Q: What is the target, and where does the binder sit?

A: It is a T20D4.11-like domain-containing protein from Caenorhabditis, possibly a single domain of it. An 83-residue helical minibinder lies against a largely helical site that mixes hydrophobic and charged side chains.

Q: The target sequence is: MLNSLTFLAFPAFFIISISTKSAPKCESLNFRRNTKCLFKEMVLANDIVVSNLSDKQVLEKLHNSCESLKKCYETMPCQNPEVIQKVNKLKSVSESFNSLSEGFSVCSQKIENMRGKCKPRTTCDNMFGDNNCAREGIIDKCSEEEWIGFRDSMIRIMSLADPHCSLERYRKI

The starting binder is: DDDDDDDSEEAIERAAELFKRIAKLAKDPEDEKNRKKIREVLEELISFDKDDFPDDYQDLLEEGRENYKKNPEGIWIFVFLFG

Predicted structure:
């Protein structure tokens, strides 16, 4: 209880101190690259939303896009705390897409014929399709274990992308 | 050529200012006034003339514009992911 609150407060204090130190010079050095990376972020975010995340080839494309964006920030002339935080977040998102692509590939082939019938949306309200149809399809054609792995990877990705979206309800259904 | 570089810098500066506005507004993203302003700023970002930007930006801007037109609500992932 107290440890959780203390832990969350410590990172915020650390970030504030570092931002004051580096802001004027570092931003000037990063100016052109940061703007380009932000355009890449905008493209990636839209790709996540419009993509069928049960499709292995789509997941591989998203993984590669995340790695490209991570490299954009990693090669920033000045590695201030904000840039480092973005690299770490992208590392986590990229690993989630890669893990999902490799761990779901056999199941993805078994459910390929369902993609026209169950159309999950990458939105908070309809993440796994109408009436949770992706769950039913994955359990039917693959296994409950493969559903749990897919569900948990998707929750991790979307929780990093949209922390205001509560997807824990899908763990209880 | 050199004139294109000067014009390109102005366009990049305007885009950077718009991204800064989004980041500031995204600190309180549940405020409906802020969400409306973020949408307005994003509409301005996708309305840029791609020819005003360096060549390596143009594909990114065009891809972002096409994706936004397909699903305007997808912008909220961008706001929360990196805001």
């Amino acid at each position: 209880m107290l440890n959780s609150l203390t832990f969350l407060a410590f990172p915020a204090f650390f970030i504030i101190s570092i931002s004051t130190k580096s802001a004027p010079k570092c931003e000037s050095l990063n100016f052109r690259r940061n703007t380009k990376c932000l355009f890449k972020e905008m493209v990636l975010a839209n790709d996540i939303v419009v993509s069928n995340l049960s499709d292995k080839q789509v997941l591989e494309k998203l993984h590669n896009s995340c790695e490209s964006l991570k490299k954009c920030y990693e090669t920033m002339p000045c590695q201030n705390p904000e840039v480092i935080q973005k690299v770490n977040k992208l590392k986590s998102v990229s690993e989630s897409f890669n893990s999902l692509s490799e761990g779901f590939s056999v199941c993805s082939q078994k459910i390929e014929n369902m993609r026209g019938k169950c159309k999950p949306r990458t939105t908070c309200d309809n993440m796994f399709g109408d009436n949770n149809c992706a769950r039913e399809g994955i359990i039917d054609k693959c296994s409950e274990e493969e559903w749990i792995g897919f569900r948990d990877s998707m929750i991790r990705i979307m929780s990093l992308a949209d922390p205001h979206c509560s997807l824990e309800r899908y763990r209880k259904i | 050529d050199d004139d294109d570089d000067d014009d390109s810098e102005e366009a990049i500066e305007r885009a950077a200012e718009l991204f800064k506005r989004i980041a500031k507004l995204a600190k309180d993203p549940e405020d409906e006034k802020n969400r409306k302003k973020i949408r307005e700023v994003l509409e301005e970002l996708i309305s840029f003339d791609k020819d005003d930007f360096p060549d390596d930006y143009q594909d990114l801007l065009e891809e972002g514009r096409e994706n936004y037109k397909k699903n305007p609500e997808g912008i909220w992932i961008f706001v929360f992911l990196f805001g």

How are its mutants judged?

A: Each is compared with the running best, which changes only when a mutant ranks higher. All structures and rankings are computed predictions, not measurements of binding.

Q: What happens with Phe19→Met and Phe82→His? In the binder's first helix, Phe19 rests on target Leu38 and Phe39; in its fourth, Phe82 grazes target Glu41, Lys86 and Lys89.

A: The mutant ranks lower and cannot be placed reliably. Losing either phenyl ring may cost hydrophobic contact, but the effects cannot be separated.

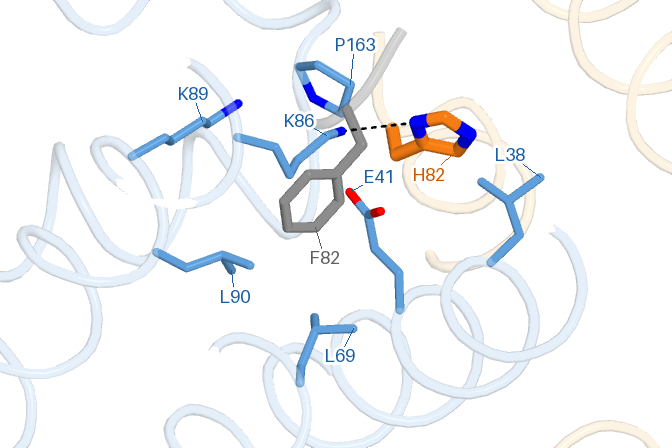
Phe82→His near target Glu41, Lys86 and Lys89, with the old side chain gray, the new one orange and target residues blue. In every panel, a dashed line is a polar contact in that particular model; the text counts only contacts that most of the models share.

Q: And Glu9→Met with Phe19→Glu? Binder Glu9, also in helix 1, forms a salt bridge with target Arg32.

A: This also ranks lower, with no dependable pose. Methionine cannot keep the bridge, and a charge probably suits the hydrophobic patch poorly.

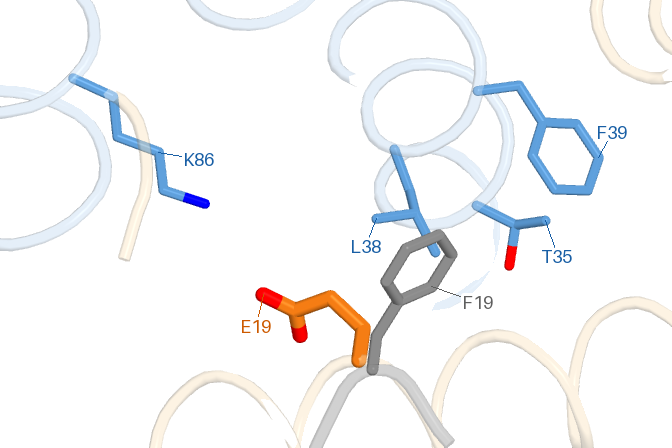
Phe19→Glu beside target Thr35, Leu38 and Phe39.

Q: What about Phe19→Met with Gly74→Arg? In helix 4, Gly74 skims target Ala45, Asn46 and Val49.

A: It ranks lower, and its placement is uncertain. Arginine may crowd the surface, though losing binder Phe19 is again a possible cause.

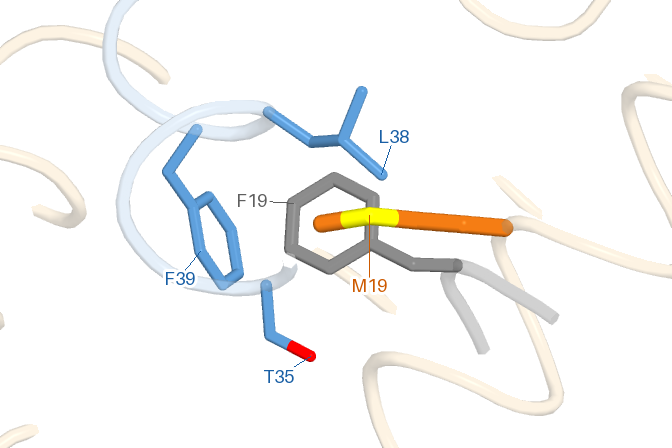
Phe19→Met beside target Thr35, Leu38 and Phe39.

Q: How do Asp56→Glu and Leu60→Phe fare in helix 3? Asp56 pairs with target Lys36, and Leu60 lies against target Lys36, Phe39 and Lys40.

A: Together they rank lower. Glutamate keeps the salt bridge, while the ring meets target Lys40 and Val43 but misses Lys36 and Phe39, suggesting that leucine fits better.

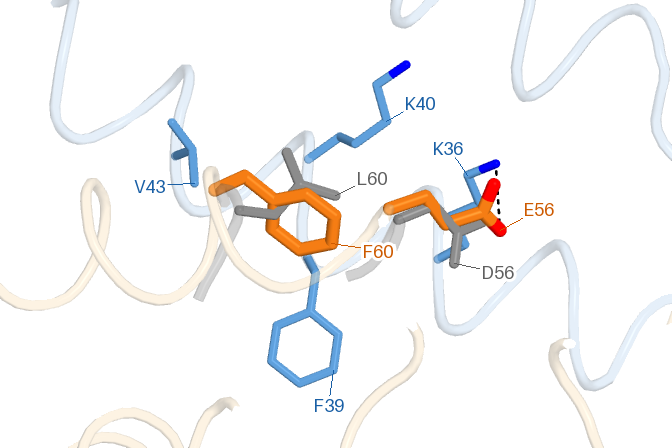
Leu60→Phe and Asp56→Glu with target Lys36, Phe39, Lys40 and Val43.

Q: Suppose Phe19→Tyr comes with Pro29→Gln, at a loop position with no lasting target contact?

A: The result ranks lower, without a trustworthy pose. The added hydroxyl may be unwelcome beside target Leu38 and Phe39, or the loop may need its proline.

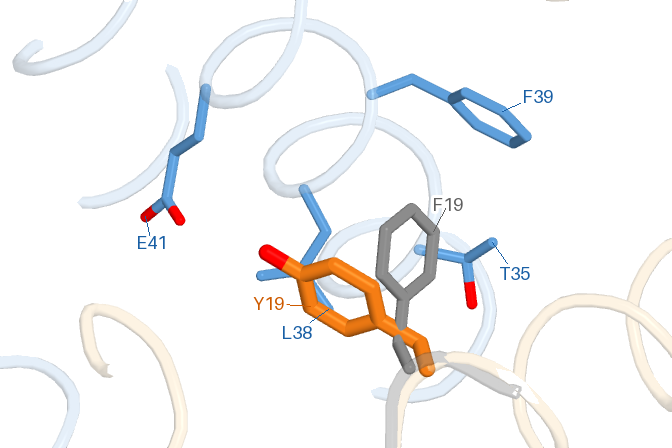
Phe19→Tyr, overlaid on the earlier pose, near target Leu38 and Phe39.

Q: What of Glu63→Asp and Phe82→Met? Glu63, in helix 3, touches target Val43 near the like-charged Asp47, while binder Phe82 makes only glancing contacts.

A: The ranking is about unchanged. Aspartate still touches target Val43 without the close like charge, and methionine brushes target Glu41. Neither swap is kept.

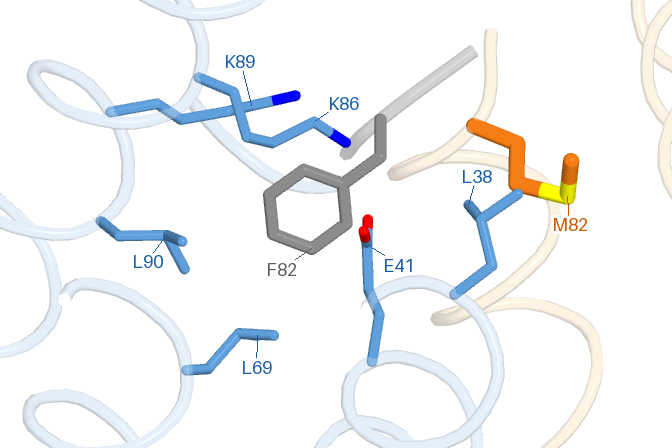
Phe82→Met near target Glu41, Lys86 and Lys89.

Q: And Phe80→Arg with Leu81→Phe, in helix 4? Phe80 sits on target Asp162 and Pro163, and Leu81 on target Leu160 and Ala161.

A: This pair ranks higher and becomes the running best. Arginine forms a salt bridge with target Asp162, and the new ring spans target Ila-free hydrophobic ground between Ile48 and Ala161. Charge pairing and longer reach may both contribute.

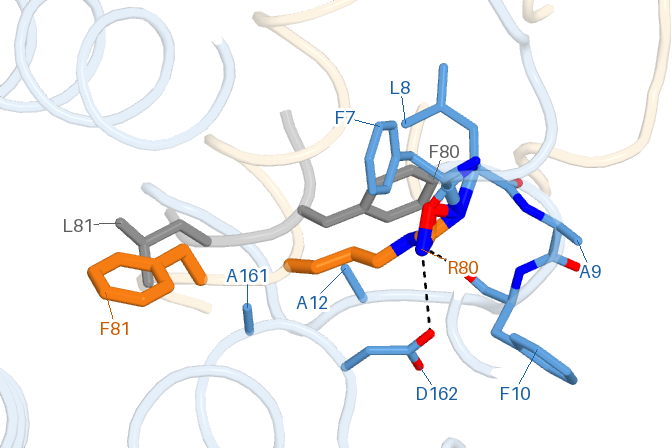
Leu81→Phe and Phe80→Arg near target Ala161 and Asp162.

Q: What comes of Ala16→Val, Glu73→Lys and Phe81→Ala? Ala16, in helix 1, touches target Phe31; Glu73, in helix 4, has no steady partner; Phe81 is that new ring.

A: The mutant ranks far lower, and its pose is unresolved. Removing the ring plausibly leaves a gap, although the other swaps may share the cost.

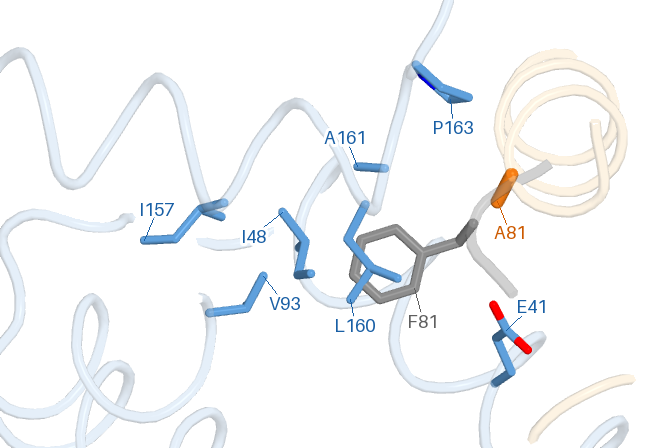
Phe81→Ala near target Ile48, Leu160 and Ala161.

Q: How about Asp56→Glu, Glu73→Tyr and Phe81→Tyr, starting from those same contacts?

A: That ranks lower. The binder shifts, and its Leu60 loses target Lys36. Binder Glu56 keeps the bridge, Tyr73 finds no steady partner, and Tyr81 trades target Ile48 for Asp162, perhaps because its hydroxyl favors polar surroundings.

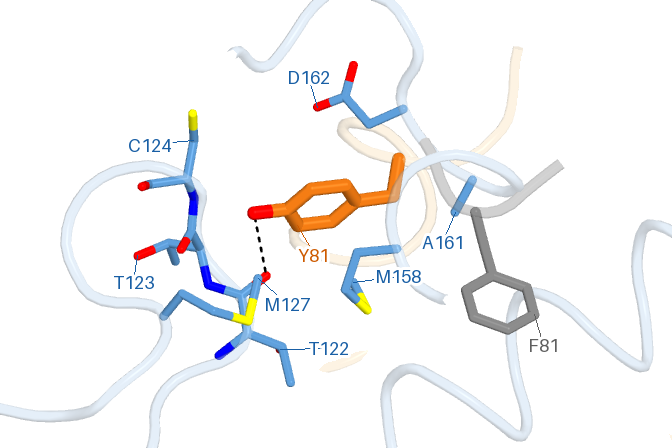
Phe81→Tyr, with the old binder overlaid on the new pose, near target Met158, Ala161 and Asp162.

Q: What do Ile77→Phe and Phe78→Met do in helix 4? Ile77 now touches target Val49, and Phe78 target Glu41, Met42 and Ala45.

A: They rank higher, and both carry forward. In a shifted pose, binder Phe77 covers target Ala45, Ile48, Val49 and Ala161, while Met78 retains target Met42 and Ala45. Binder Phe81 gains a backbone hydrogen bond to target Lys89. Relocating the aromatic bulk may fill this hydrophobic surface better.

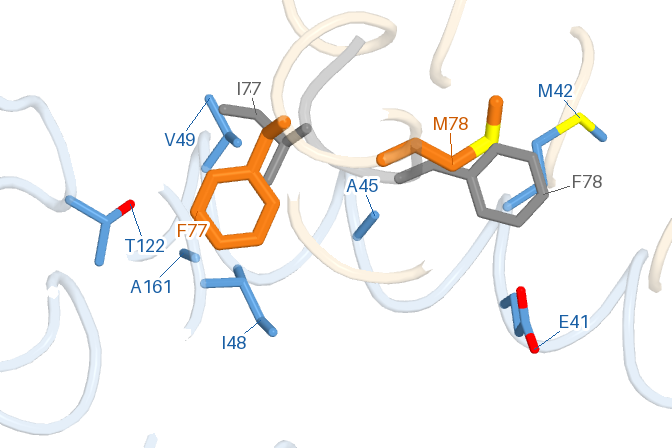
Ile77→Phe and Phe78→Met with target Met42, Ala45, Ile48, Val49 and Ala161.

Q: And Asp49→Met with Gly64→Ile? Asp49 occupies a loop without steady target contact; Gly64, in helix 3, just reaches target Met42 and Val43.

A: This mutant ranks far lower. No reliable pose emerges, so contacts cannot explain the drop.

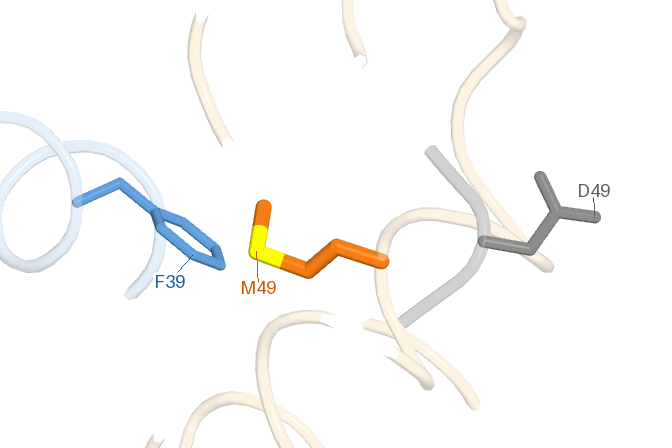
Asp49→Met, overlaid on the earlier pose, with target Phe39.

Q: What about Glu63→Tyr and Phe82→Lys? Glu63 still touches target Val43, and Phe82 now nestles against target Glu41, Leu69 and Leu90.

A: The pair ranks far lower. Tyrosine hydrogen-bonds to target Asp47, but the pose moves, lysine only grazes target His164, and binder Phe77 loses target Ala45 and Ile48. A charge probably substitutes poorly for a ring beside leucines.

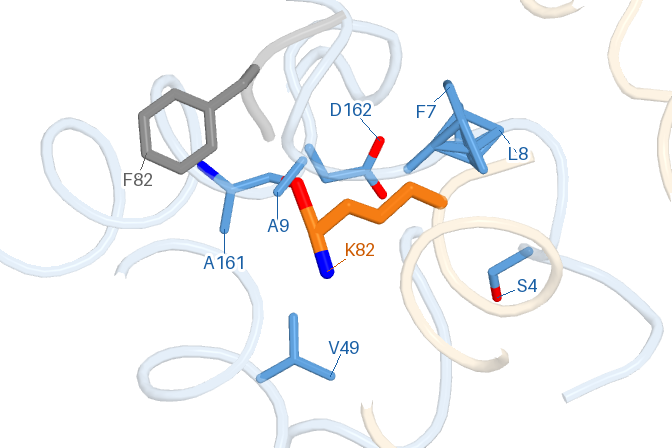
Phe82→Lys, with the old binder overlaid on the new pose, near target Val49, Ala161 and Asp162.

Q: Suppose Gly64→Ile comes with Leu42→Ala? Binder Leu42, in helix 2, lightly touches target Met42.

A: The ranking stays about level, so neither is kept. Isoleucine reaches target Phe39, Met42 and Val43, but alanine has no steady contact, binder Asn67 changes hydrogen-bond partners, and binder Phe77 loses target Ile48. Gains and losses may cancel.

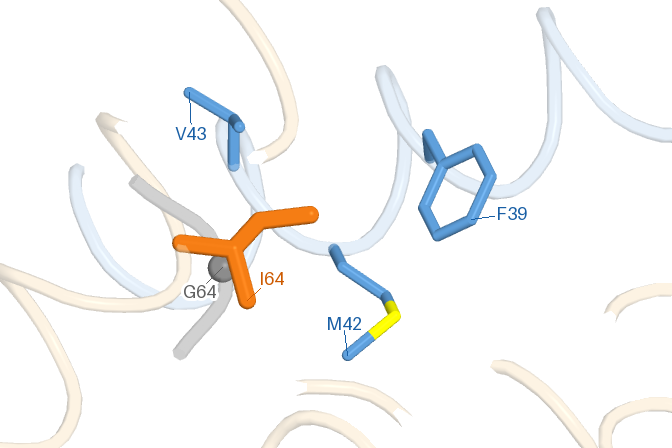
Gly64→Ile with target Phe39, Met42 and Val43.

Q: And Gly64→Ile with Phe82→Met and Gly83→Gln? Gly83 ends the binder and has no regular target contact.

A: This ranks far higher and becomes the running best. Ile64 meets target Phe39, Met42 and Val43. Met82 lies against target Leu38, Glu41 and Met42, with a backbone hydrogen bond to Lys86, while Gln83 stays free. Binder Lys20 also gains a salt bridge to target Glu27. Enclosing target Met42 may be what helps, but no swap is isolated, and neither Ile64 nor Met82 lifts the ranking in its earlier pairings.

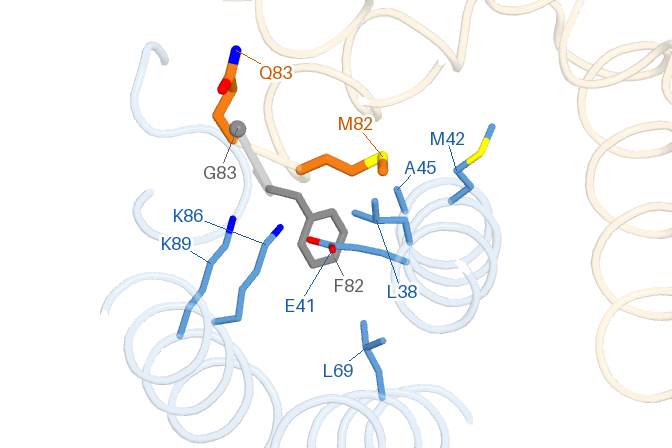
Phe82→Met and Gly83→Gln near target Leu38, Glu41, Met42 and Lys86.

Q: How do Glu13→Arg, Phe53→Met and Asn67→His fare? Glu13, in helix 1, touches target Phe31; loop residue Phe53 touches target Phe39; Asn67, in helix 3, hydrogen-bonds to target Asn46.

A: They rank lower. Each keeps its neighbor, but histidine's hydrogen bond goes to target Asp47, and binder Phe77 loses target Ala45, Ile48 and Ala161, which may explain the decline.

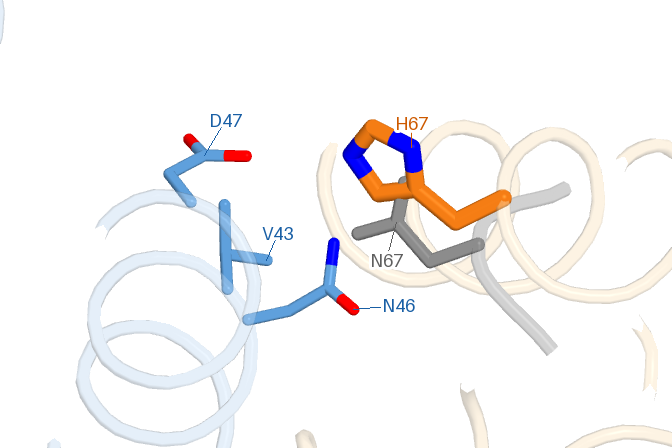
Asn67→His with target Val43, Asn46 and Asp47.

Q: What of Asp56→Ala, Ile64→Val and Phe81→Leu? Asp56 and Ile64 hold the contacts described, and Phe81 now touches target Glu41, Leu44, Ala45, Ile48, Lys89 and Ala161.

A: The mutant ranks far lower. The pose shifts, the bridge to target Lys36 disappears, valine reaches only target Met42, and leucine has just a backbone hydrogen bond to target Lys86. The smaller side chains probably leave the interface underfilled.

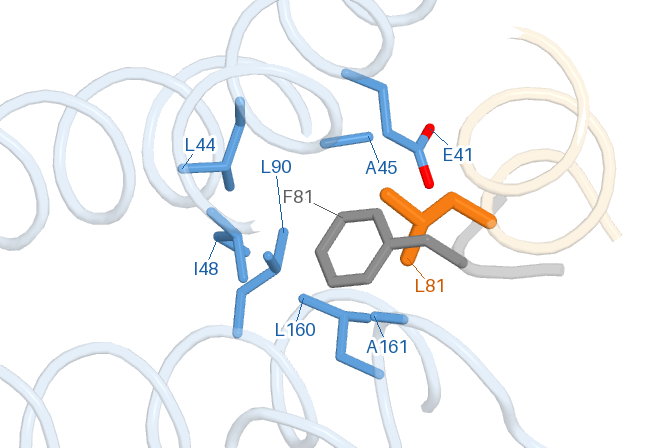
Phe81→Leu near target Glu41, Leu44, Ile48 and Ala161.

Q: And Asn71→Glu with Phe77→Leu? Loop residue Asn71 skims target Asn46, Val49 and Val50; Phe77 covers target Ala45, Ile48, Val49, Ala161 and Asp162.

A: This one ranks far lower too. Glutamate pairs with target Arg121 and leucine keeps most of the ring's partners, so local contacts explain little. Losing the links from binder Lys20 to target Glu27 and binder Asn67 to target Asn46 may matter.

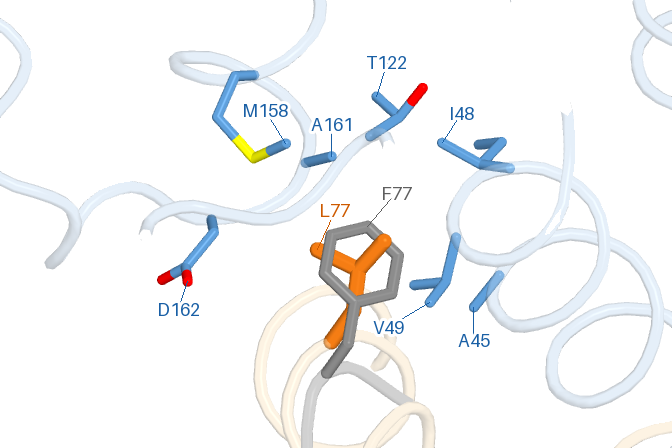
Phe77→Leu with target Ala45, Ile48, Val49 and Ala161.

Q: What about Glu9→Asp, Lys20→His and Tyr57→Arg? Glu9 and Lys20, in helix 1, pair with target Arg32 and Glu27. Tyr57, in helix 3, hydrogen-bonds to target Arg32's backbone and touches Thr35, Lys36 and Phe39.

A: The ranking hardly moves, and the running best stands. Aspartate keeps its bridge, histidine loses the other, and arginine preserves much of tyrosine's role while hydrogen-bonding to target Thr35. The bridge to target Glu27 therefore seems dispensable.

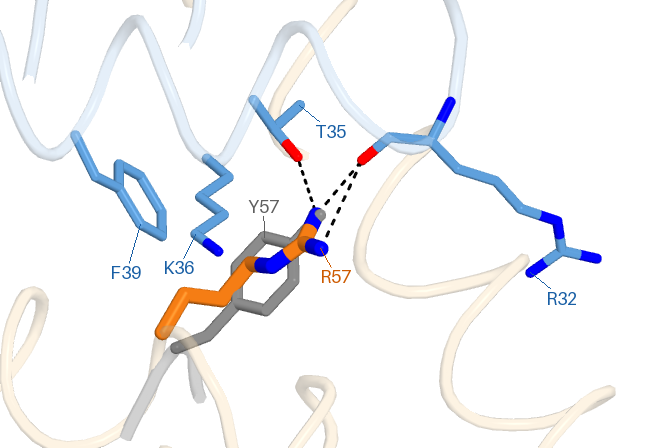
Tyr57→Arg with target Arg32, Thr35, Lys36 and Phe39.

Q: Which design is best overall?

A: The one carrying Gly64→Ile, Ile77→Phe, Phe78→Met, Phe80→Arg, Leu81→Phe, Phe82→Met and Gly83→Gln. It ranks far higher than the start, with a confidently predicted interface.

Its sequence is: DDDDDDDSEEAIERAAELFKRIAKLAKDPEDEKNRKKIREVLEELISFDKDDFPDDYQDLLEEIRENYKKNPEGIWFMVRFMQ

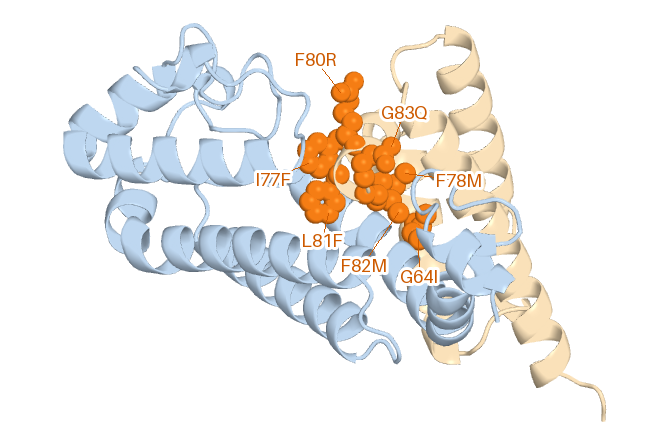
The final complex, with the target pale blue, the binder pale orange and side chains that differ from the start as orange spheres.

Q: What does this target want from a binder?

A: The predictions favor hydrophobic cover around target Phe39 and Met42, supplied by binder Phe19, Leu60, Ile64, Met78 and Met82. They also favor phenylalanines at binder positions 77 and 81, over target Ala45, Ile48 and Ala161. Around this core, binder Glu9, Asp56 and Arg80 complement target Arg32, Lys36 and Asp162, and binder Asn67 hydrogen-bonds to target Asn46.

Because the swaps come in groups, lessons about single positions remain inferences. On the binder, the predictions argue against replacing Phe19 or Phe77, enlarging Leu60 to a ring, shrinking Phe81 or giving it a hydroxyl, and putting lysine at position 82.